A phenylalanine on a strand of YabP, a sporulation protein from Bacillota, lies among valine, isoleucine and a second aromatic ring at the site where a 124-residue nanobody is modelled to bind. All the structures and binding effects described here come from computation, and none has been measured.

The target sequence, which may be one domain of the protein, is: MQEILHSLTIEQQKSITVTGIESVASFSESQIALSLAGSNVKLYVTGSGLKITGFSKTSGTFTATGSVSGVRYGGKSLKAKLFK

The starting nanobody is: QVQLQESGGGLVQAGESLRLSCAASGGTSSINSMGWFRQAPGKEREFVASITSSGKTKYAMDFVKGRFTISRDNSKNTLYLQMNSLKPEDTAVYYCAASKLNAATPIEDLYDYWGQGTQVTVSS

Co-folded model of the target and the binder:
Amino acid sequence: MQEILHSLTIEQQKSITVTGIESVASFSESQIALSLAGSNVKLYVTGSGLKITGFSKTSGTFTATGSVSGVRYGGKSLKAKLFK
Amino acid sequence: QVQLQESGGGLVQAGESLRLSCAASGGTSSINSMGWFRQAPGKEREFVASITSSGKTKYAMDFVKGRFTISRDNSKNTLYLQMNSLKPEDTAVYYCAASKLNAATPIEDLYDYWGQGTQVTVSS
């Protein structure tokens, strides 16, 4: 399996662009969860007034605006790799 | 599987009204938002309106909002589009779409389910 690269850029805490996204897993104005391509890890964007401004399944590019307060990786692969 | 079935299209004259319906069936518990898109001959499909399960709406451009009203009946899993003061430029195939996300959004790739479309033709 080939690794799928992802990147993120946050400008002025007001916008975020993420590449390597398979899907948008959930959305609210305070939190967006993104599923990374080739991974069971999710990327969480936290903030206020969040709005999705773009998503393309073809390019895997996601964009959003709003007051971005944080980004974290979370969620886990529970399938073949999840346990000790 | 979720299935979406549009109805209510047809031929009307400019200035008349039409009401489109879209019935959702199958695993509808996974649907949070629904919307309408349209595609005129030779053009890219474009956003018309969207509505969340709680009733939050988004409309394409102000002129559409002033003539078109989106609504839904959650107990019947049915989406509606009331189109008033129709113009020839409203001629298009109208598609119902549904998303697992709770977001009223114009972004096509966020919609997981699509209907087959219903033709609306507005003659002058």

Residues are numbered sequentially along each chain, with no antibody numbering scheme. The phenylalanine is the target's F55, in a strand segment running from K51 to S56, and a second segment runs from V24 to F27. The nanobody meets them through CDR3, its third antigen-binding loop. Its L101 rests on target V24 and S26, A103 on F27, I107 on the stretch from I52 to F55, and L110 on V24, I52 and F55. Its D109 lies against target F55 and S56 and the loop residue K57. From CDR2, the nanobody's K56 forms a salt bridge with target E29. Every mutation below is in the nanobody's CDR3.

The first trial, I107M, is expected to reduce affinity sharply. Isoleucine lies along target I52, T53, G54 and F55, whereas the methionine variant has no reliably modelled binding position. Both side chains are hydrophobic, but methionine is longer, unbranched and more flexible. Glycine leaves room close to the target's backbone, and the compact branch of isoleucine may fill that room better. I107 stays.

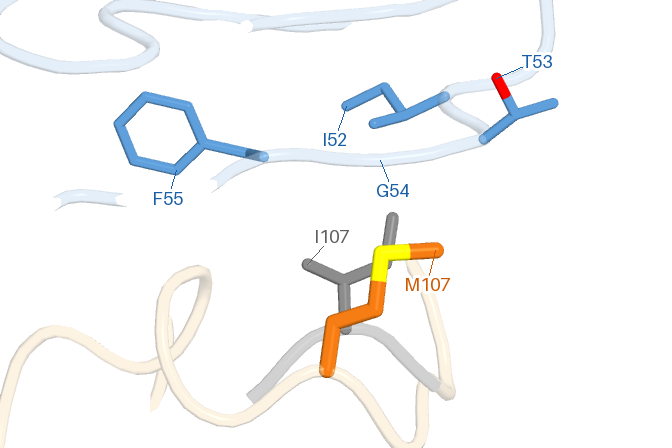
Close-up of I107M, with the old side chain in gray, the new one in orange and target I52, T53, G54 and F55 in blue. These views use one predicted model apiece and draw its polar contacts as dashes; a bond that most other predictions lack is treated as absent in the text.

P106Y, also made in the starting design, is predicted to leave affinity about the same. The proline has no consistent contact with the target, and the tyrosine only grazes target T53. The position evidently has space for a large ring, but here the ring finds little to do, and the mutation is not kept.

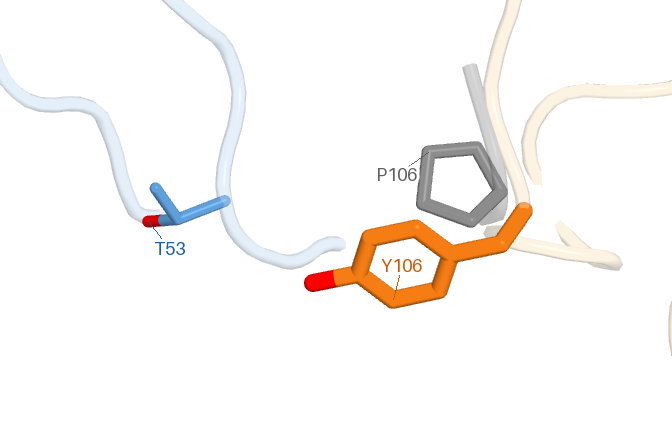
P106Y is shown beside target T53.

With D109Y, the design scores far below the starting nanobody. The aspartate sits against target F55, S56 and K57 and hydrogen-bonds to the backbone of K57. With tyrosine, the complex can no longer be modelled with confidence. A short carboxylate is well suited to accepting a hydrogen bond from a backbone amide, while tyrosine is uncharged and carries its polar group much farther out. The aspartate is retained.

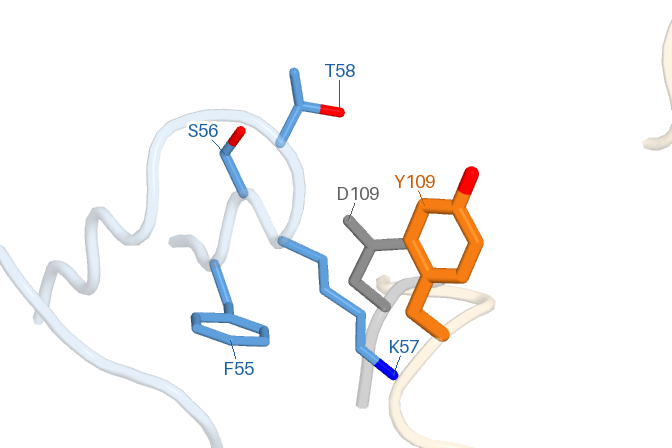
D109Y is shown with target F55, S56, K57 and T58.

The next trial, N102S, is predicted to destabilize the complex. Asparagine and serine both make only marginal contact with target F27, so the contacts do not explain the loss. Asparagine may help to shape the loop, though that is conjecture. The starting design remains the best so far.

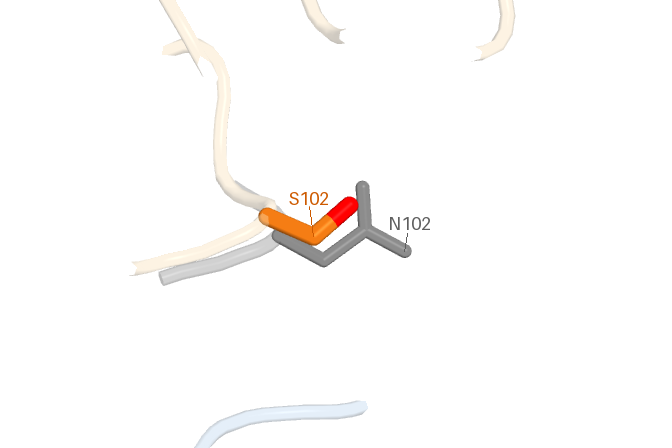
Close-up of N102S, with no target residue near enough to be drawn.

A103Y is expected to enhance affinity. Alanine touches only target F27. Tyrosine keeps that contact, extends to target I52 and forms a hydrogen bond to its backbone. The gain plausibly comes from using both parts of the side chain: the ring covers nonpolar surface that a methyl group cannot reach, and the hydroxyl can pair with the strand's main chain. The A103Y variant becomes the best design so far.

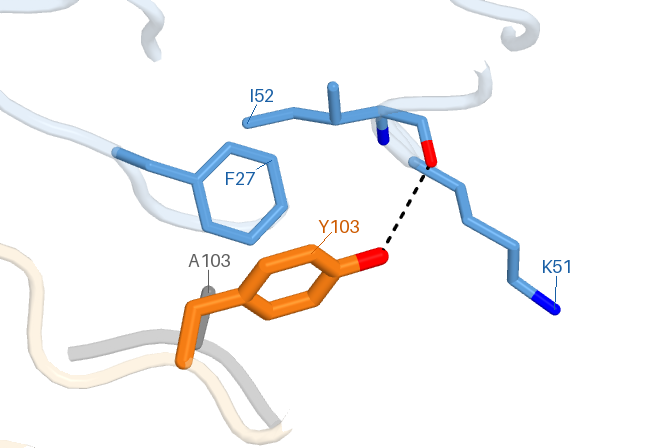
A103Y is shown with target F27, K51 and I52.

P106Y is now tried with Y103 in place, and it scores above the best design so far. Where proline has no lasting contact, the tyrosine hydrogen-bonds to the backbone of target T53. The salt bridge between nanobody K56 and target E29, seen in the starting model, is also regained, so the benefit may extend beyond the mutated residue. Since the same mutation makes little difference in the starting design, Y103 may settle the loop in a position from which Y106 can reach the strand. A mutation's value can thus depend on its neighbours. Both tyrosines are carried forward, and A103Y/P106Y is the best design so far.

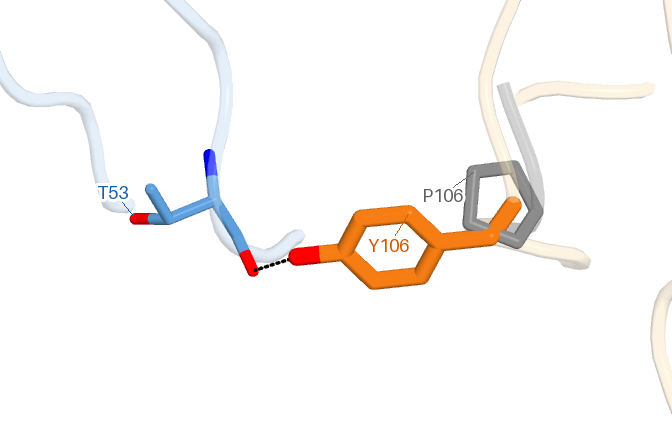
P106Y, made in the design carrying Y103, is shown beside target T53.

Y103R is predicted to destabilize this complex severely. Tyrosine rests on target F27 and I52 and bonds to the I52 backbone, but the arginine variant yields no dependable bound structure. Arginine is long and can form hydrogen bonds, yet it lacks an aromatic ring and brings a positive charge into nonpolar surroundings near target K51. Either difference could be responsible, and Y103 is kept.

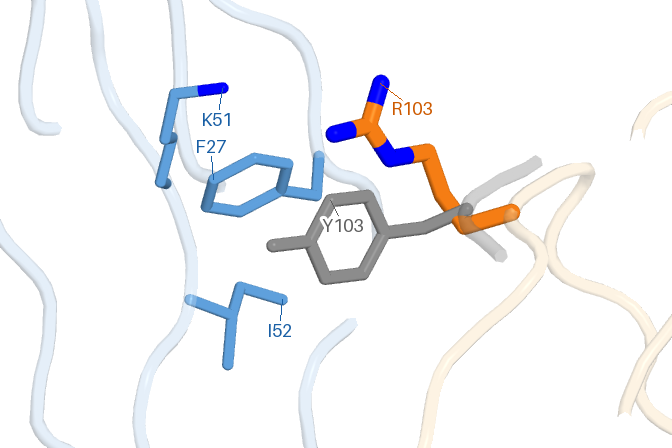
Y103R is shown with target F27, K51 and I52.

A large drop in affinity is expected from I107E. Isoleucine's contacts along target I52 to F55 give way to a model in which the nanobody's placement is uncertain. Burying a carboxylate against these uncharged residues would strip away its water without supplying a counter-charge, which probably adds to the cost of losing isoleucine's shape. The mutation is discarded.

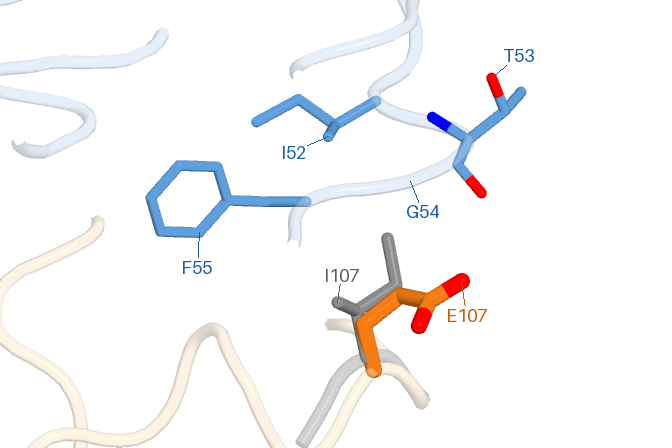
I107E is overlaid on the earlier design's pose, with target I52, T53, G54 and F55.

L110E scores far below the best design so far. Leucine nestles among target V24, I52 and F55, a wholly hydrophobic group that spans both strand segments. With glutamate, no convincing binding arrangement emerges. The likely reason is that these side chains reward a nonpolar partner and offer nothing to a charge, so L110 stays.

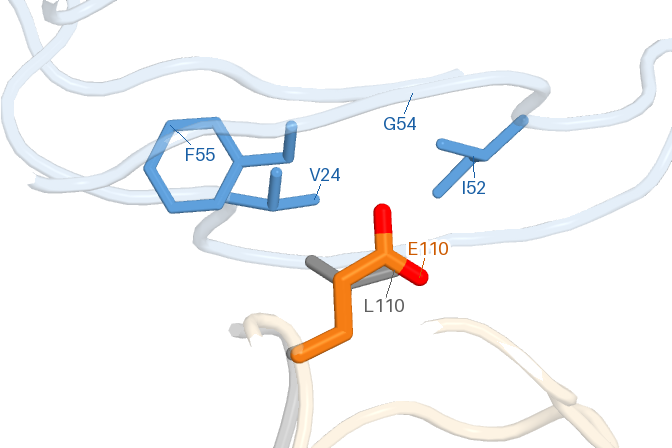
L110E is overlaid on the earlier design's pose, with target V24, I52, G54 and F55.

At the same position, L110F is expected to reduce affinity greatly. Phenylalanine still touches target V24 and I52, but it loses the contact that leucine makes with F55. Hydrophobicity alone is therefore not enough. A broad, rigid ring seems unable to meet the whole group as leucine's forked tip does, and leucine is again retained.

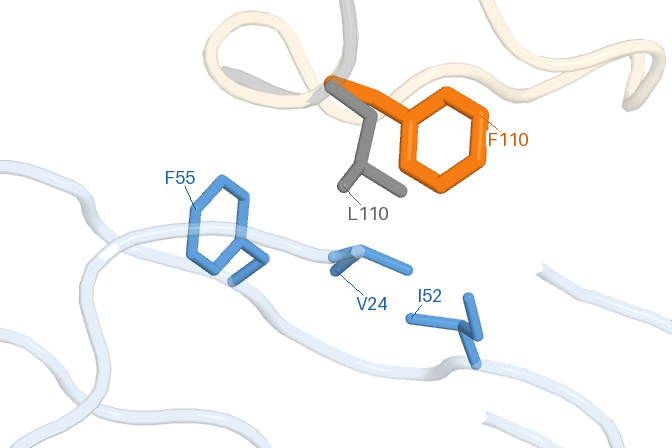
L110F is shown with target V24, I52 and F55.

D109L is predicted to destabilize the complex to a large degree. Aspartate's contacts with target F55, S56 and K57 are replaced by no trustworthy interface. Leucine branches at the same carbon as aspartate, but its side chain cannot hydrogen-bond to the K57 backbone. Taken with D109Y, this suggests that the position needs a short polar group, although neither trial separates the hydrogen bond from the negative charge. D109 is kept.

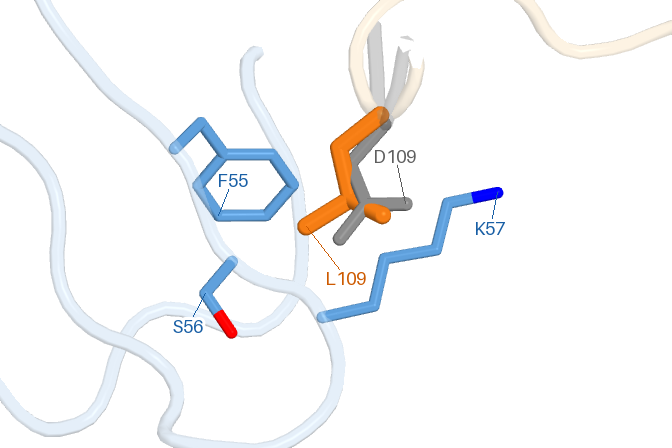
D109L is overlaid on the earlier design's pose, with target F55, S56 and K57.

The Y103T variant scores below the best design so far. Threonine preserves the contact with target F27 but gives up both the packing against I52 and the hydrogen bond to its backbone. It has a hydroxyl, as tyrosine does, but apparently on too short a side chain to reach that strand. Its contact resembles that of the original alanine, and its predicted penalty is milder than arginine's. Tyrosine remains.

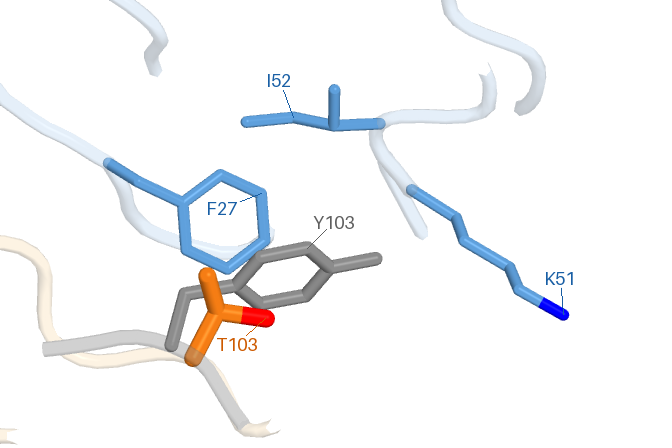
Y103T is shown with target F27, K51 and I52.

L101P is expected to reduce affinity steeply. Leucine lies on target V24 and S26, while the proline variant cannot be placed on the target with any assurance. Proline has a shorter reach, restricts the backbone and removes an amide hydrogen, so it may disturb the loop as well as the local packing. It is not adopted.

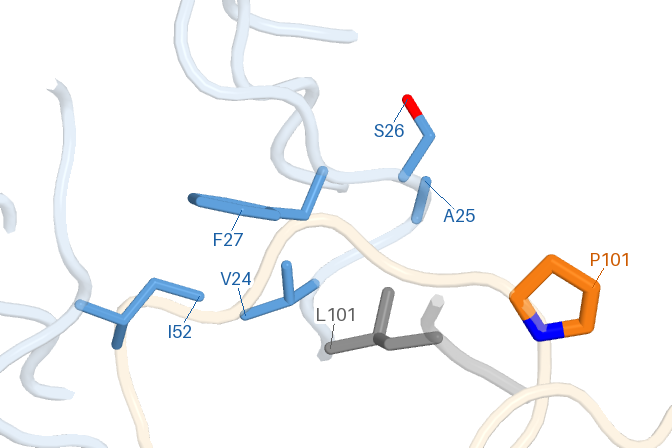
L101P is overlaid on the earlier design's pose, with target V24, A25, S26, F27 and I52.

With I107A, the prediction is a heavily destabilized complex. Isoleucine covers target I52 through F55, and trimming it to a methyl group leaves the binding mode unresolved. Alanine adds neither bulk nor charge, so the loss suggests that isoleucine's own packing matters. Together with the methionine and glutamate results, it points to a need for a nonpolar side chain of a particular size and shape. I107 stays.

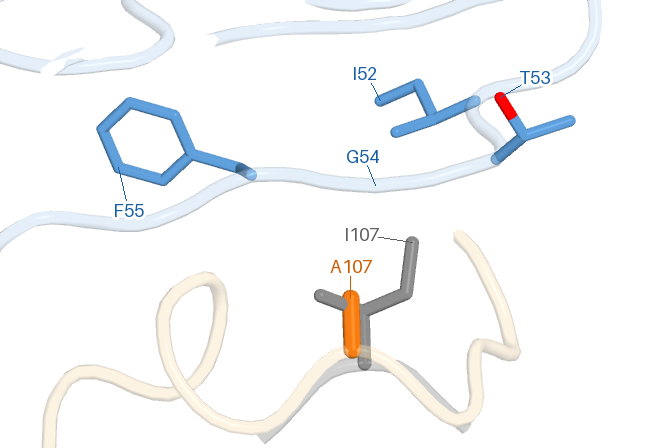
I107A is shown with target I52, T53, G54 and F55.

L101Y scores far below the best design so far. Tyrosine keeps leucine's contact with target V24 and adds a hydrogen bond to its backbone, but no longer rests on S26. Elsewhere, nanobody D112 gains a salt bridge with target K57, while nanobody K56 loses its bridge with target E29. These distant changes suggest that the larger ring shifts the nanobody on the site. A new hydrogen bond need not repay a poorer overall fit, and the mutation is dropped.

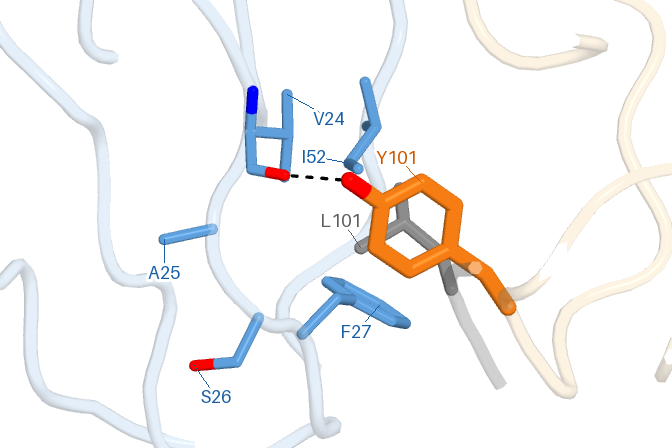
L101Y is shown with target V24, A25, S26, F27 and I52.

For L101R, a large reduction in affinity is expected. Leucine's contacts with target V24 and S26 give way to an ill-defined complex. Neither target residue offers arginine an opposite charge. With proline and tyrosine also faring poorly, a medium-sized aliphatic side chain appears to suit this position, and L101 is retained.

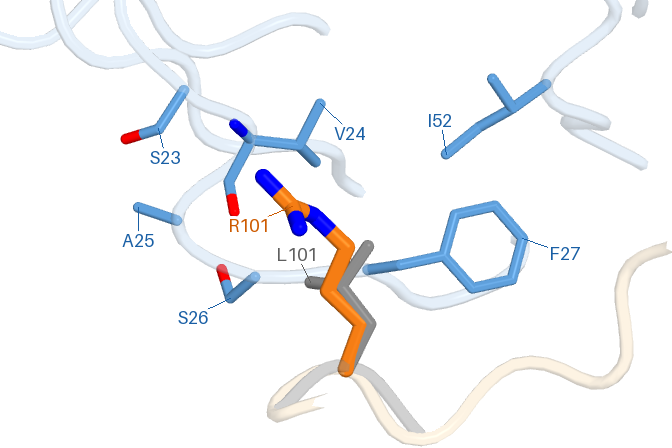
L101R is overlaid on the earlier design's pose, with target S23, V24, A25, S26, F27 and I52.

The best design overall is A103Y/P106Y. It scores far above the starting nanobody, and its interface is predicted with moderate confidence.

Its sequence is: QVQLQESGGGLVQAGESLRLSCAASGGTSSINSMGWFRQAPGKEREFVASITSSGKTKYAMDFVKGRFTISRDNSKNTLYLQMNSLKPEDTAVYYCAASKLNYATYIEDLYDYWGQGTQVTVSS

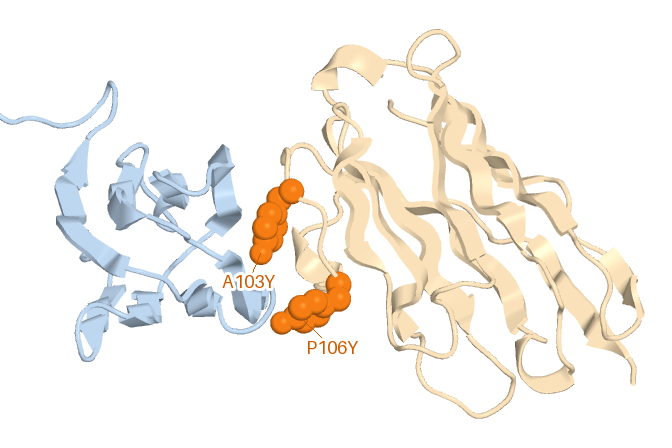
The whole final complex is shown with the target in pale blue, the nanobody in pale orange and the side chains that differ from the start as orange spheres.

Against this site on YabP, the predictions favor closely fitting aliphatic side chains bordered by hydrogen bonds to the target's backbone. The nanobody's L101 covers target V24 and S26, its I107 follows the strand from I52 to F55, and its L110 sits among V24, I52 and F55. Charged replacements are disfavored at all three positions, as are aromatic rings at 101 and 110, proline at 101, and methionine or alanine at 107.

Around this core, the predictions favor tyrosine at nanobody position 103, long enough to join target F27 to the backbone of I52, over alanine, threonine or arginine. With Y103 present, they also favor tyrosine at 106, bonded to the backbone of target T53. Position 109 does best with its short, polar aspartate at the backbone of target K57, and poorly with leucine or tyrosine. Asparagine is preferred to serine at 102 for reasons the contacts do not reveal. The salt bridge from nanobody K56 to target E29 accompanies the best design, although no trial tests it directly.